Scientist: How does a binder grip a surface of helix and loop where a few small hydrophobic side chains lie among charged and polar ones? The target is a LigT-like protein from Pleosporales, and the binder is a nanobody.

Target: MAGQLASHLSHKSALALLLPPAVSAPIEAIRREHDKHFKRWPPHINLIYPFLASPSEPQVDLAQGSESPALKQDIQRRIKEAVRHVEPFHLSLSADPPGIFSHSKRSKTVWLGPSTHLVRELQAVLQNEFSECDADKRPYTPHLSIGQAHSDAGAQSLASEITKHVSGFTMSQPTIDWYVDQVYVIERKGFHDRFKIVGAIKLGKEE

Starting nanobody: DVQLQASGGGSVQAGGSLRLSCVASQNISEIIAWGWYRQVPGSQRERVALIFKEHILYAGSVEGRFTISRDNAKNSIYLQMNNLKPEDSAVYYCRAQGSRAYWGQGTQVTVSS

A model of the two together, with the target as the first chain:
Amino acid sequence: MAGQLASHLSHKSALALLLPPAVSAPIEAIRREHDKHFKRWPPHINLIYPFLASPSEPQVDLAQGSESPALKQDIQRRIKEAVRHVEPFHLSLSADPPGIFSHSKRSKTVWLGPSTHLVRELQAVLQNEFSECDADKRPYTPHLSIGQAHSDAGAQSLASEITKHVSGFTMSQPTIDWYVDQVYVIERKGFHDRFKIVGAIKLGKEE
Amino acid sequence: DVQLQASGGGSVQAGGSLRLSCVASQNISEIIAWGWYRQVPGSQRERVALIFKEHILYAGSVEGRFTISRDNAKNSIYLQMNNLKPEDSAVYYCRAQGSRAYWGQGTQVTVSS
């Protein structure tokens, strides 16, 4: 039986926060070496995954003779209404210490998590709006995945390396900090393709 | 395991009022958003009211007629429905959203003309 996912959902789309270029380079350097998902995923914090199937539609660029995906207007409207009461906020991800998910004895994910509840609030209001996006029943834990390891010892070693690398980049606290003012819808054509941005929606009341 | 129990549905004449209640089986301190939803058979479930922090939002079709409220001491939320119309007939569900989503069982509201 191929695919247990409801037909209105897809692992080819996500609603996410994305790291801005100003803070992404040191994260990408670590991910290139340690994250098996590096080629397919930009550095991100998922808010809803899997997300709606087919969230974009073709948009023709006549100047280049090409098509590119653009977020469907009804989905953009739903996201905007959901986040209009969520003000932009400062986000700090801590690498002291990184978190570790243990999927099995030989499968660990090392990640950075926020020090505040604001991502959880943003996620909750979005999940409430998109209650049909209910495939993941686990409690939401906001996280930026950095890499994987195949043992407890490997995960601890990677976590220590990440702490040192982030500290070196900031020259102070082992945190990655940026101002969050929008959420993104990302989509890939096939499961092996890289996710691309198809929509960006600003938080709060827009000017 | 947390359970939500919705109640208060019933049959009323158009113009009438009903008050729905939703009681959590225990305190859910991690809940960030509370909502009421309704569903007519064959249609998608529609959110009619939401509490998020100090903000209360209503669907346009019910604004001015429905009032959502919360009583933290009783682990409860309510939906006061006034000036009911036949198109308000549906099964009504409460939902609590935090790191997990919790749904109540539906309670039927039937409004006759």

Colleague: The structures, and every verdict on whether binding rises, falls or holds, are computed rather than measured. Numbering runs sequentially along each chain, not by an antibody scheme.

Scientist: Take the nanobody mutations L50Y, F52E and Q97G. In CDR2, Leu50 grazes target Asn128, and Phe52 rests against His85, Val86, Glu121 and Val125. In CDR3, Gln97 meets target Ala124, Gln127 and Asn128. What happens?

Colleague: The modelled interface deteriorates sharply, with no reliable placement. Putting a carboxylate against two valines may be costly, but the three effects cannot be separated.

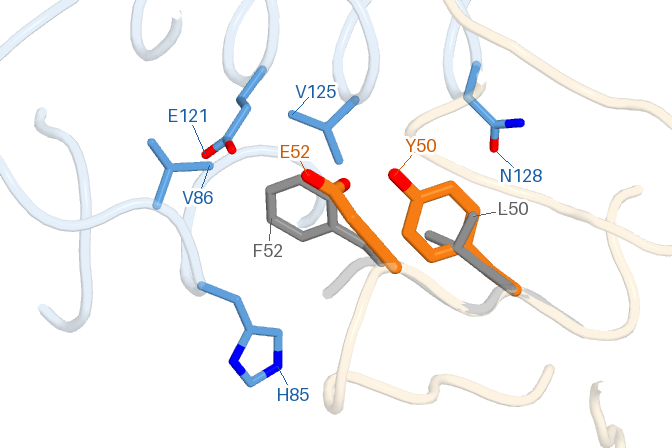
F52E and L50Y overlaid on the earlier pose, with old side chains gray, new ones orange, and target residues, including Val86, Val125 and Asn128, blue. Throughout, dashed lines are the polar contacts of just the one model drawn; the text follows the consensus of the predictions, so the two can differ.

Scientist: What about I32V, R95S and Q97G? Besides Gln97, this changes CDR1's Ile32, which touches target Arg120, Glu121 and Ala124, and CDR3's Arg95, which contacts Ser131 and hydrogen-bonds to the Gln127 backbone.

Colleague: This is a far poorer predicted binder, and its position is uncertain. All three side chains shrink, perhaps leaving gaps.

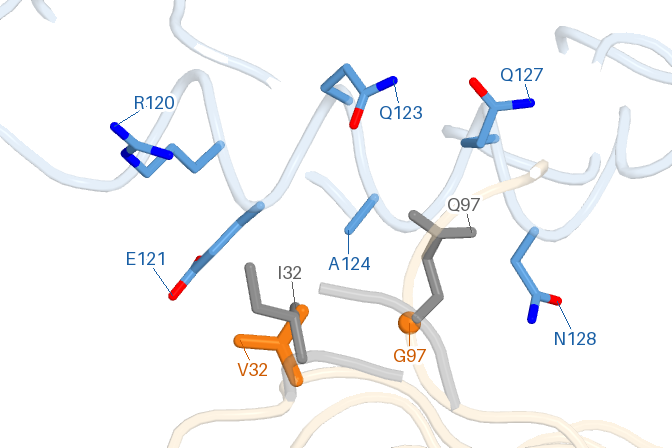
I32V and Q97G overlaid on the earlier pose, near target Glu121, Ala124 and Gln127.

Scientist: And R95S, S99V and R100H, all in CDR3? Ser99 and Arg100 touch target Pro139, and Ser99 also contacts Tyr140, sharing a backbone hydrogen bond with it.

Colleague: The combination is predicted to be very harmful. No dependable contacts emerge, though losing Arg95's reach may contribute.

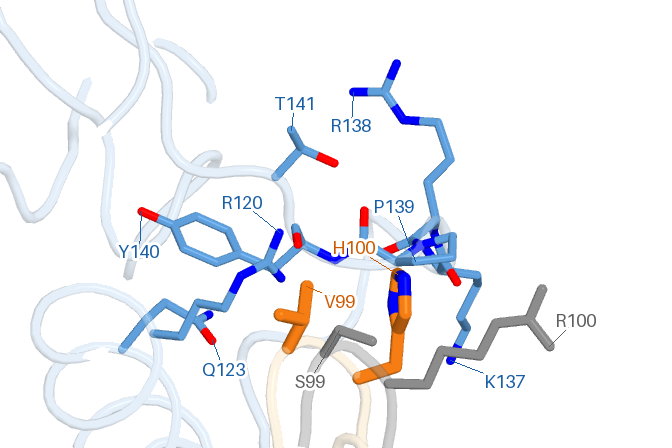
S99V and R100H overlaid on the earlier pose, near target Pro139 and Tyr140.

Scientist: Suppose CDR1 takes I32F and A33R. Ala33 only brushes target Asn128.

Colleague: That mutant is expected to bind much more weakly and has no settled placement. Two bulkier side chains may crowd the target helix.

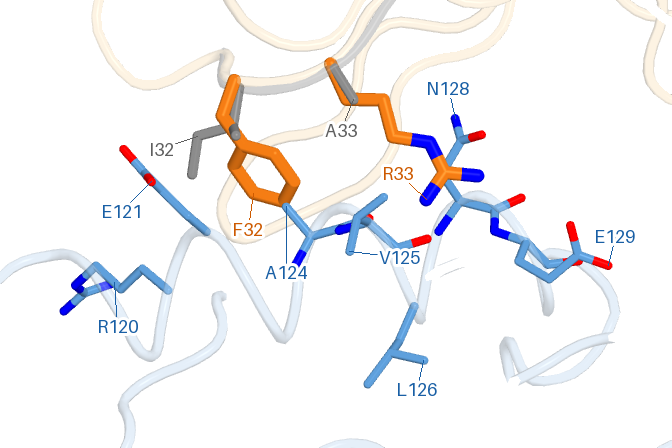
I32F and A33R overlaid on the earlier pose, near target Ala124, Val125 and Asn128.

Scientist: How do I32Y, F52Y and H55N fare? The first two positions share target Glu121, while CDR2's His55 leans on target His85 and hydrogen-bonds to it.

Colleague: The modelled interface deteriorates badly, leaving the contacts unclear. The tyrosines might not fit where purely hydrophobic side chains do.

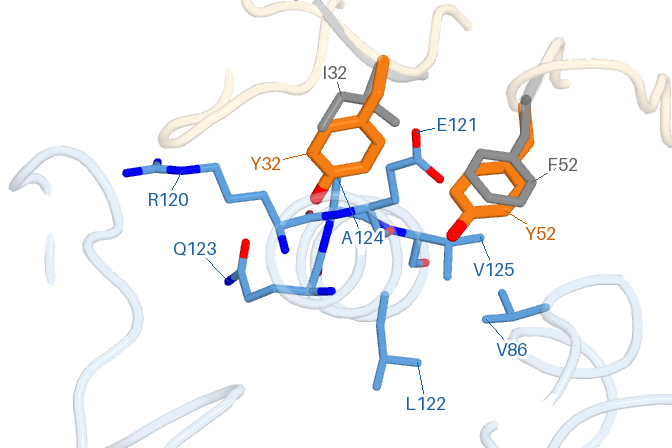
F52Y and I32Y overlaid on the earlier pose, near target Val86, Glu121 and Val125.

Scientist: Consider I32T, G98V and S99L. Gly98, in CDR3, skims target Gln123 and Ala124.

Colleague: It is a much poorer predicted binder, without a trustworthy pose. Threonine may weaken hydrophobic packing, or the larger CDR3 residues may distort that loop.

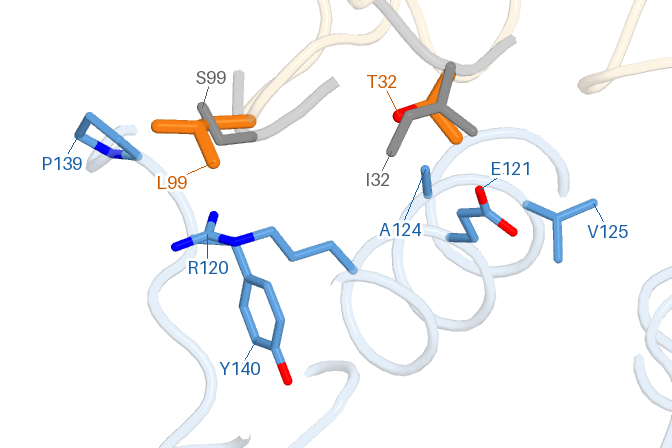
S99L and I32T overlaid on the earlier pose, near target Ala124, Pro139 and Tyr140.

Scientist: What of E30D and I32L in CDR1? Glu30 has no consistent target contact, while Ile32 sits on the helix.

Colleague: The pair is predicted to be very harmful, and the binding mode is uncertain. Both mutations preserve chemical character, so isoleucine's exact shape may matter, although E30D could also be responsible.

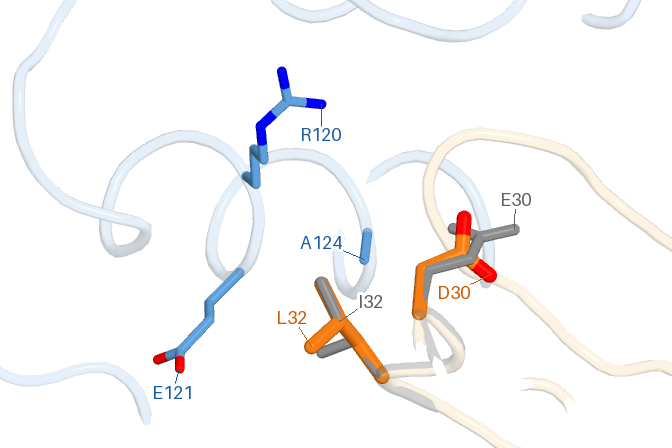
I32L and E30D with target Arg120, Glu121 and Ala124.

Scientist: And L57I alone? Leu57, in CDR2, lies against target His85.

Colleague: The modelled interface improves, making this the running best. Ile57 still touches His85, so the contacts don't explain the gain; branching nearer the backbone may fit better.

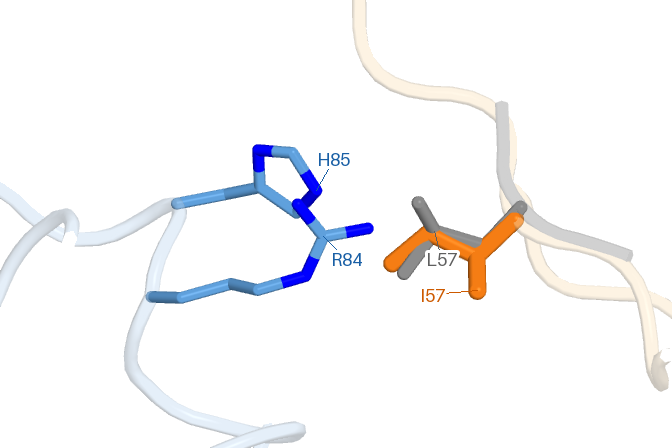
L57I with target Arg84 and His85.

Scientist: Keeping Ile57, what do H55T, R95I and S99Y do? His55 touches target His85, Arg95 touches Ser131, and Ser99 meets Pro139 and Tyr140.

Colleague: This is expected to be a far weaker binder, with no reliable pose. Losing Arg95 is again a suspect, as is tyrosine's bulk.

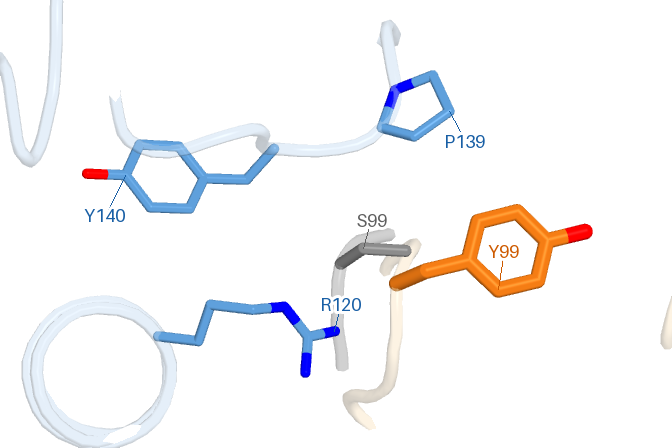
S99Y overlaid on the earlier pose, near target Arg120, Pro139 and Tyr140.

Scientist: How about A33V, G98S and S99D? Ala33 grazes target Asn128, Gly98 skims Arg120, Gln123 and Ala124, and Ser99 holds its backbone bond to Tyr140.

Colleague: This is a better predicted binder and becomes the running best. Val33 nestles against target Ala124, Val125 and Asn128, Ser98 makes only glancing contact, and Asp99 keeps serine's interactions. Binder Arg47 loses its hydrogen bond to Asn128, and binder Lys53 its packing against Glu121. Valine plausibly fills a hydrophobic gap, but no mutation earns the credit alone.

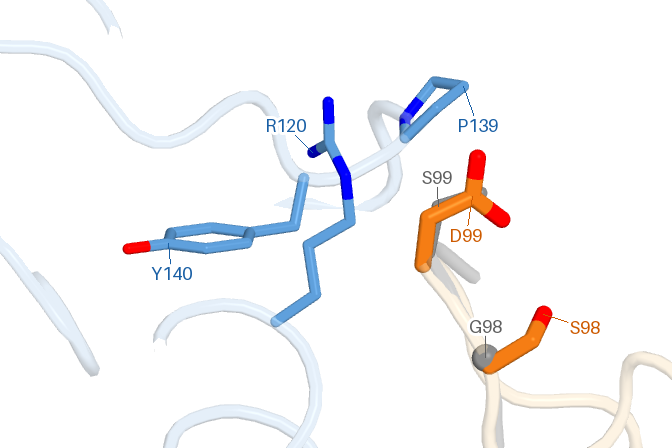
S99D and G98S with target Arg120, Pro139 and Tyr140.

Scientist: From there, take I32G, V33N and R100V. Ile32 and Val33 meet the helix around target Ala124, and Arg100 touches Pro139.

Colleague: The modelled interface deteriorates severely and has no clear arrangement. Glycine and asparagine probably strip away CDR1's hydrophobic grip.

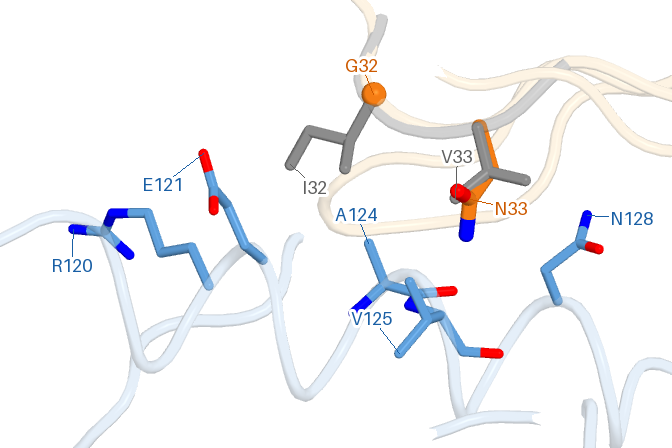
V33N and I32G overlaid on the earlier pose, near target Ala124, Val125 and Asn128.

Scientist: What about I28T in CDR1 and I56L in CDR2? Neither isoleucine consistently touches the target.

Colleague: Together they are predicted to be helpful, and both join the running best. The new residues make no lasting contact either, so any effect is presumably indirect.

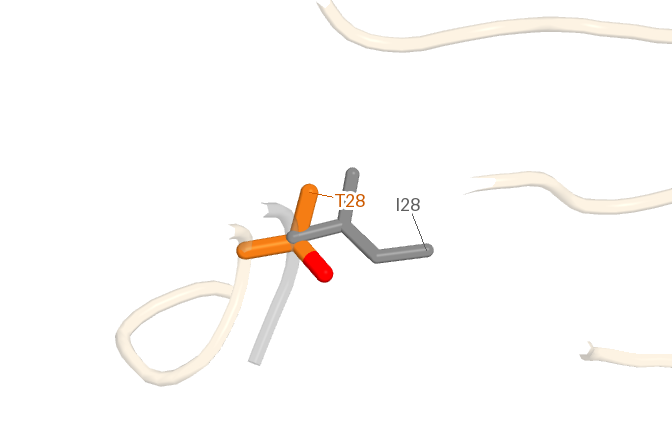
I28T, with no target residue near enough to draw.

Scientist: And L50H with H55V? Leu50 brushes target Asn128, and His55 touches and hydrogen-bonds to His85.

Colleague: The modelled interface is about as good, so the running best stays. His50 still brushes Asn128, Val55 touches His85 without the bond, and binder Gln97 loses its packing against Asn128. The hydrogen bond may be dispensable.

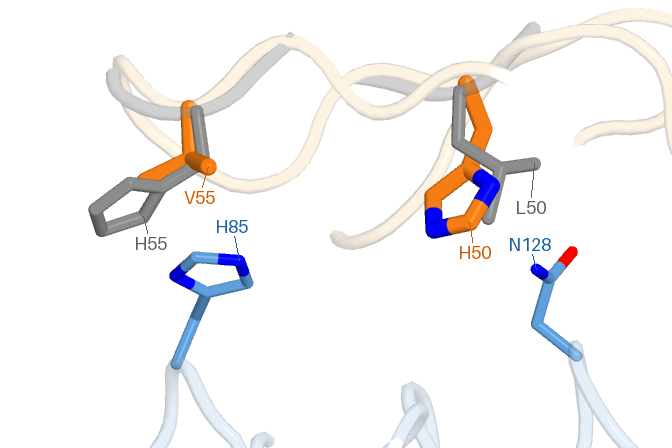
H55V and L50H with target His85 and Asn128.

Scientist: What does H55Y alone do at that His85 contact?

Colleague: It is predicted to be harmless but brings no clear gain and is not kept. Tyr55 lies against His85 without a hydrogen bond, suggesting that packing suffices.

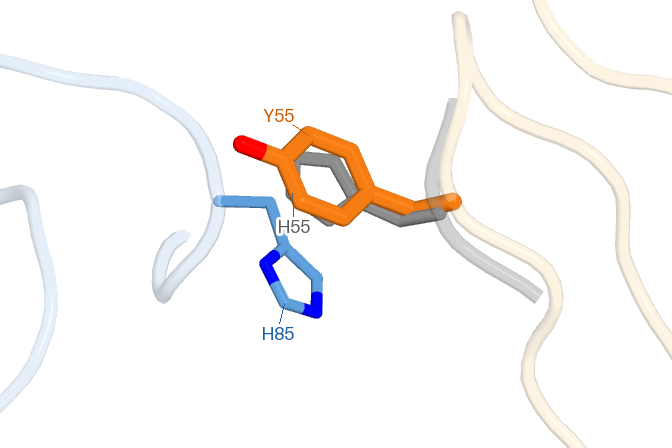
H55Y with target His85.

Scientist: And I57Q, replacing another side chain resting on target His85?

Colleague: Predicted binding is roughly unchanged, and Ile57 stays. Gln57 lightly touches target Glu81, Arg84 and His85, so this position may be peripheral enough to accept a polar group.

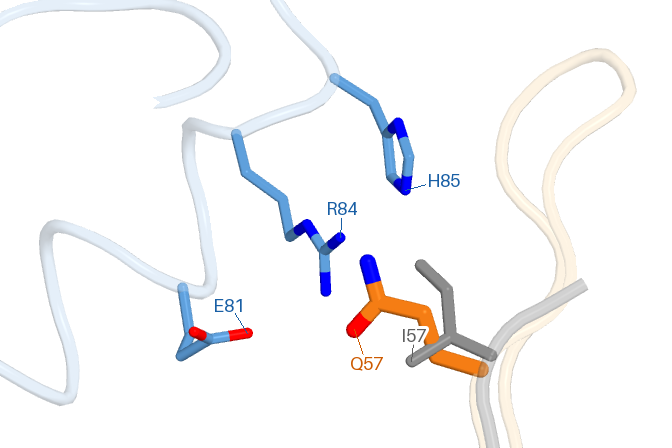
I57Q with target Glu81, Arg84 and His85.

Scientist: Consider V33Q, R95T and D99K. Val33 meets target Ala124, Val125 and Asn128, Arg95 touches Ser131 and now hydrogen-bonds to Asn128, and Asp99 lies along Pro139 and Tyr140.

Colleague: This is expected to be a much weaker binder, and its pose is unresolved. Lost packing, a lost hydrogen bond or lysine's charge near target Arg120 could each contribute.

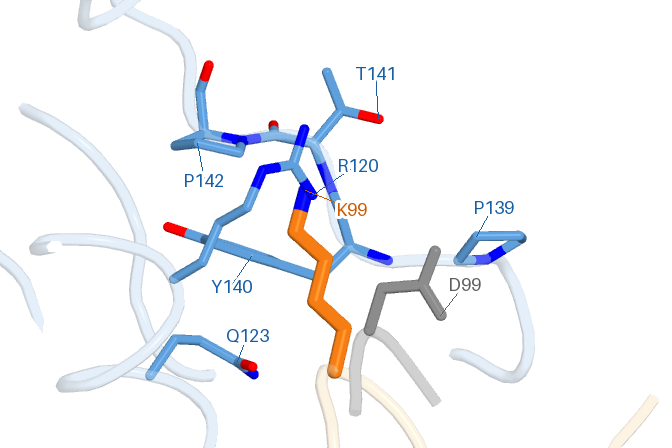
D99K overlaid on the earlier pose, near target Arg120, Pro139 and Tyr140.

Scientist: Which design is best overall?

Colleague: The one carrying I28T, A33V, I56L, L57I, G98S and S99D. It is a far better predicted binder than the start, with a confidently modelled interface.

Final nanobody: DVQLQASGGGSVQAGGSLRLSCVASQNTSEIIVWGWYRQVPGSQRERVALIFKEHLIYAGSVEGRFTISRDNAKNSIYLQMNNLKPEDSAVYYCRAQSDRAYWGQGTQVTVSS

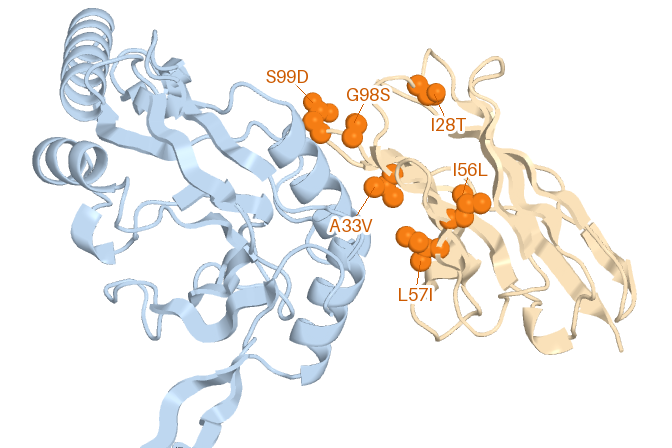
The final complex, with the target pale blue, the binder pale orange and the mutated side chains as orange spheres.

Scientist: So what does this target want from a binder?

Colleague: The predictions favor hydrophobic packing around target Ala124 and Val125, supplied by compact, branched Ile32 and Val33 and aromatic Phe52. Polar contacts surround it: binder Tyr37 and Arg95 hydrogen-bond to Asn128, Gln97 lies against the helix, and Arg47 and Lys53 form salt bridges with target Glu129 and Glu121, respectively. Binder position 99 pairs its backbone with target Tyr140 and appears to suit small, polar serine or aspartate. Beside target His85, binder positions 55 and 57 are more permissive, though isoleucine is favored over leucine at 57.

The predictions argue against replacing binder Ile32, Phe52, Arg95 or Gln97, or placing polar residues at 33 or bulky ones at 99. Those cautions all come from combined mutations, so none is established individually.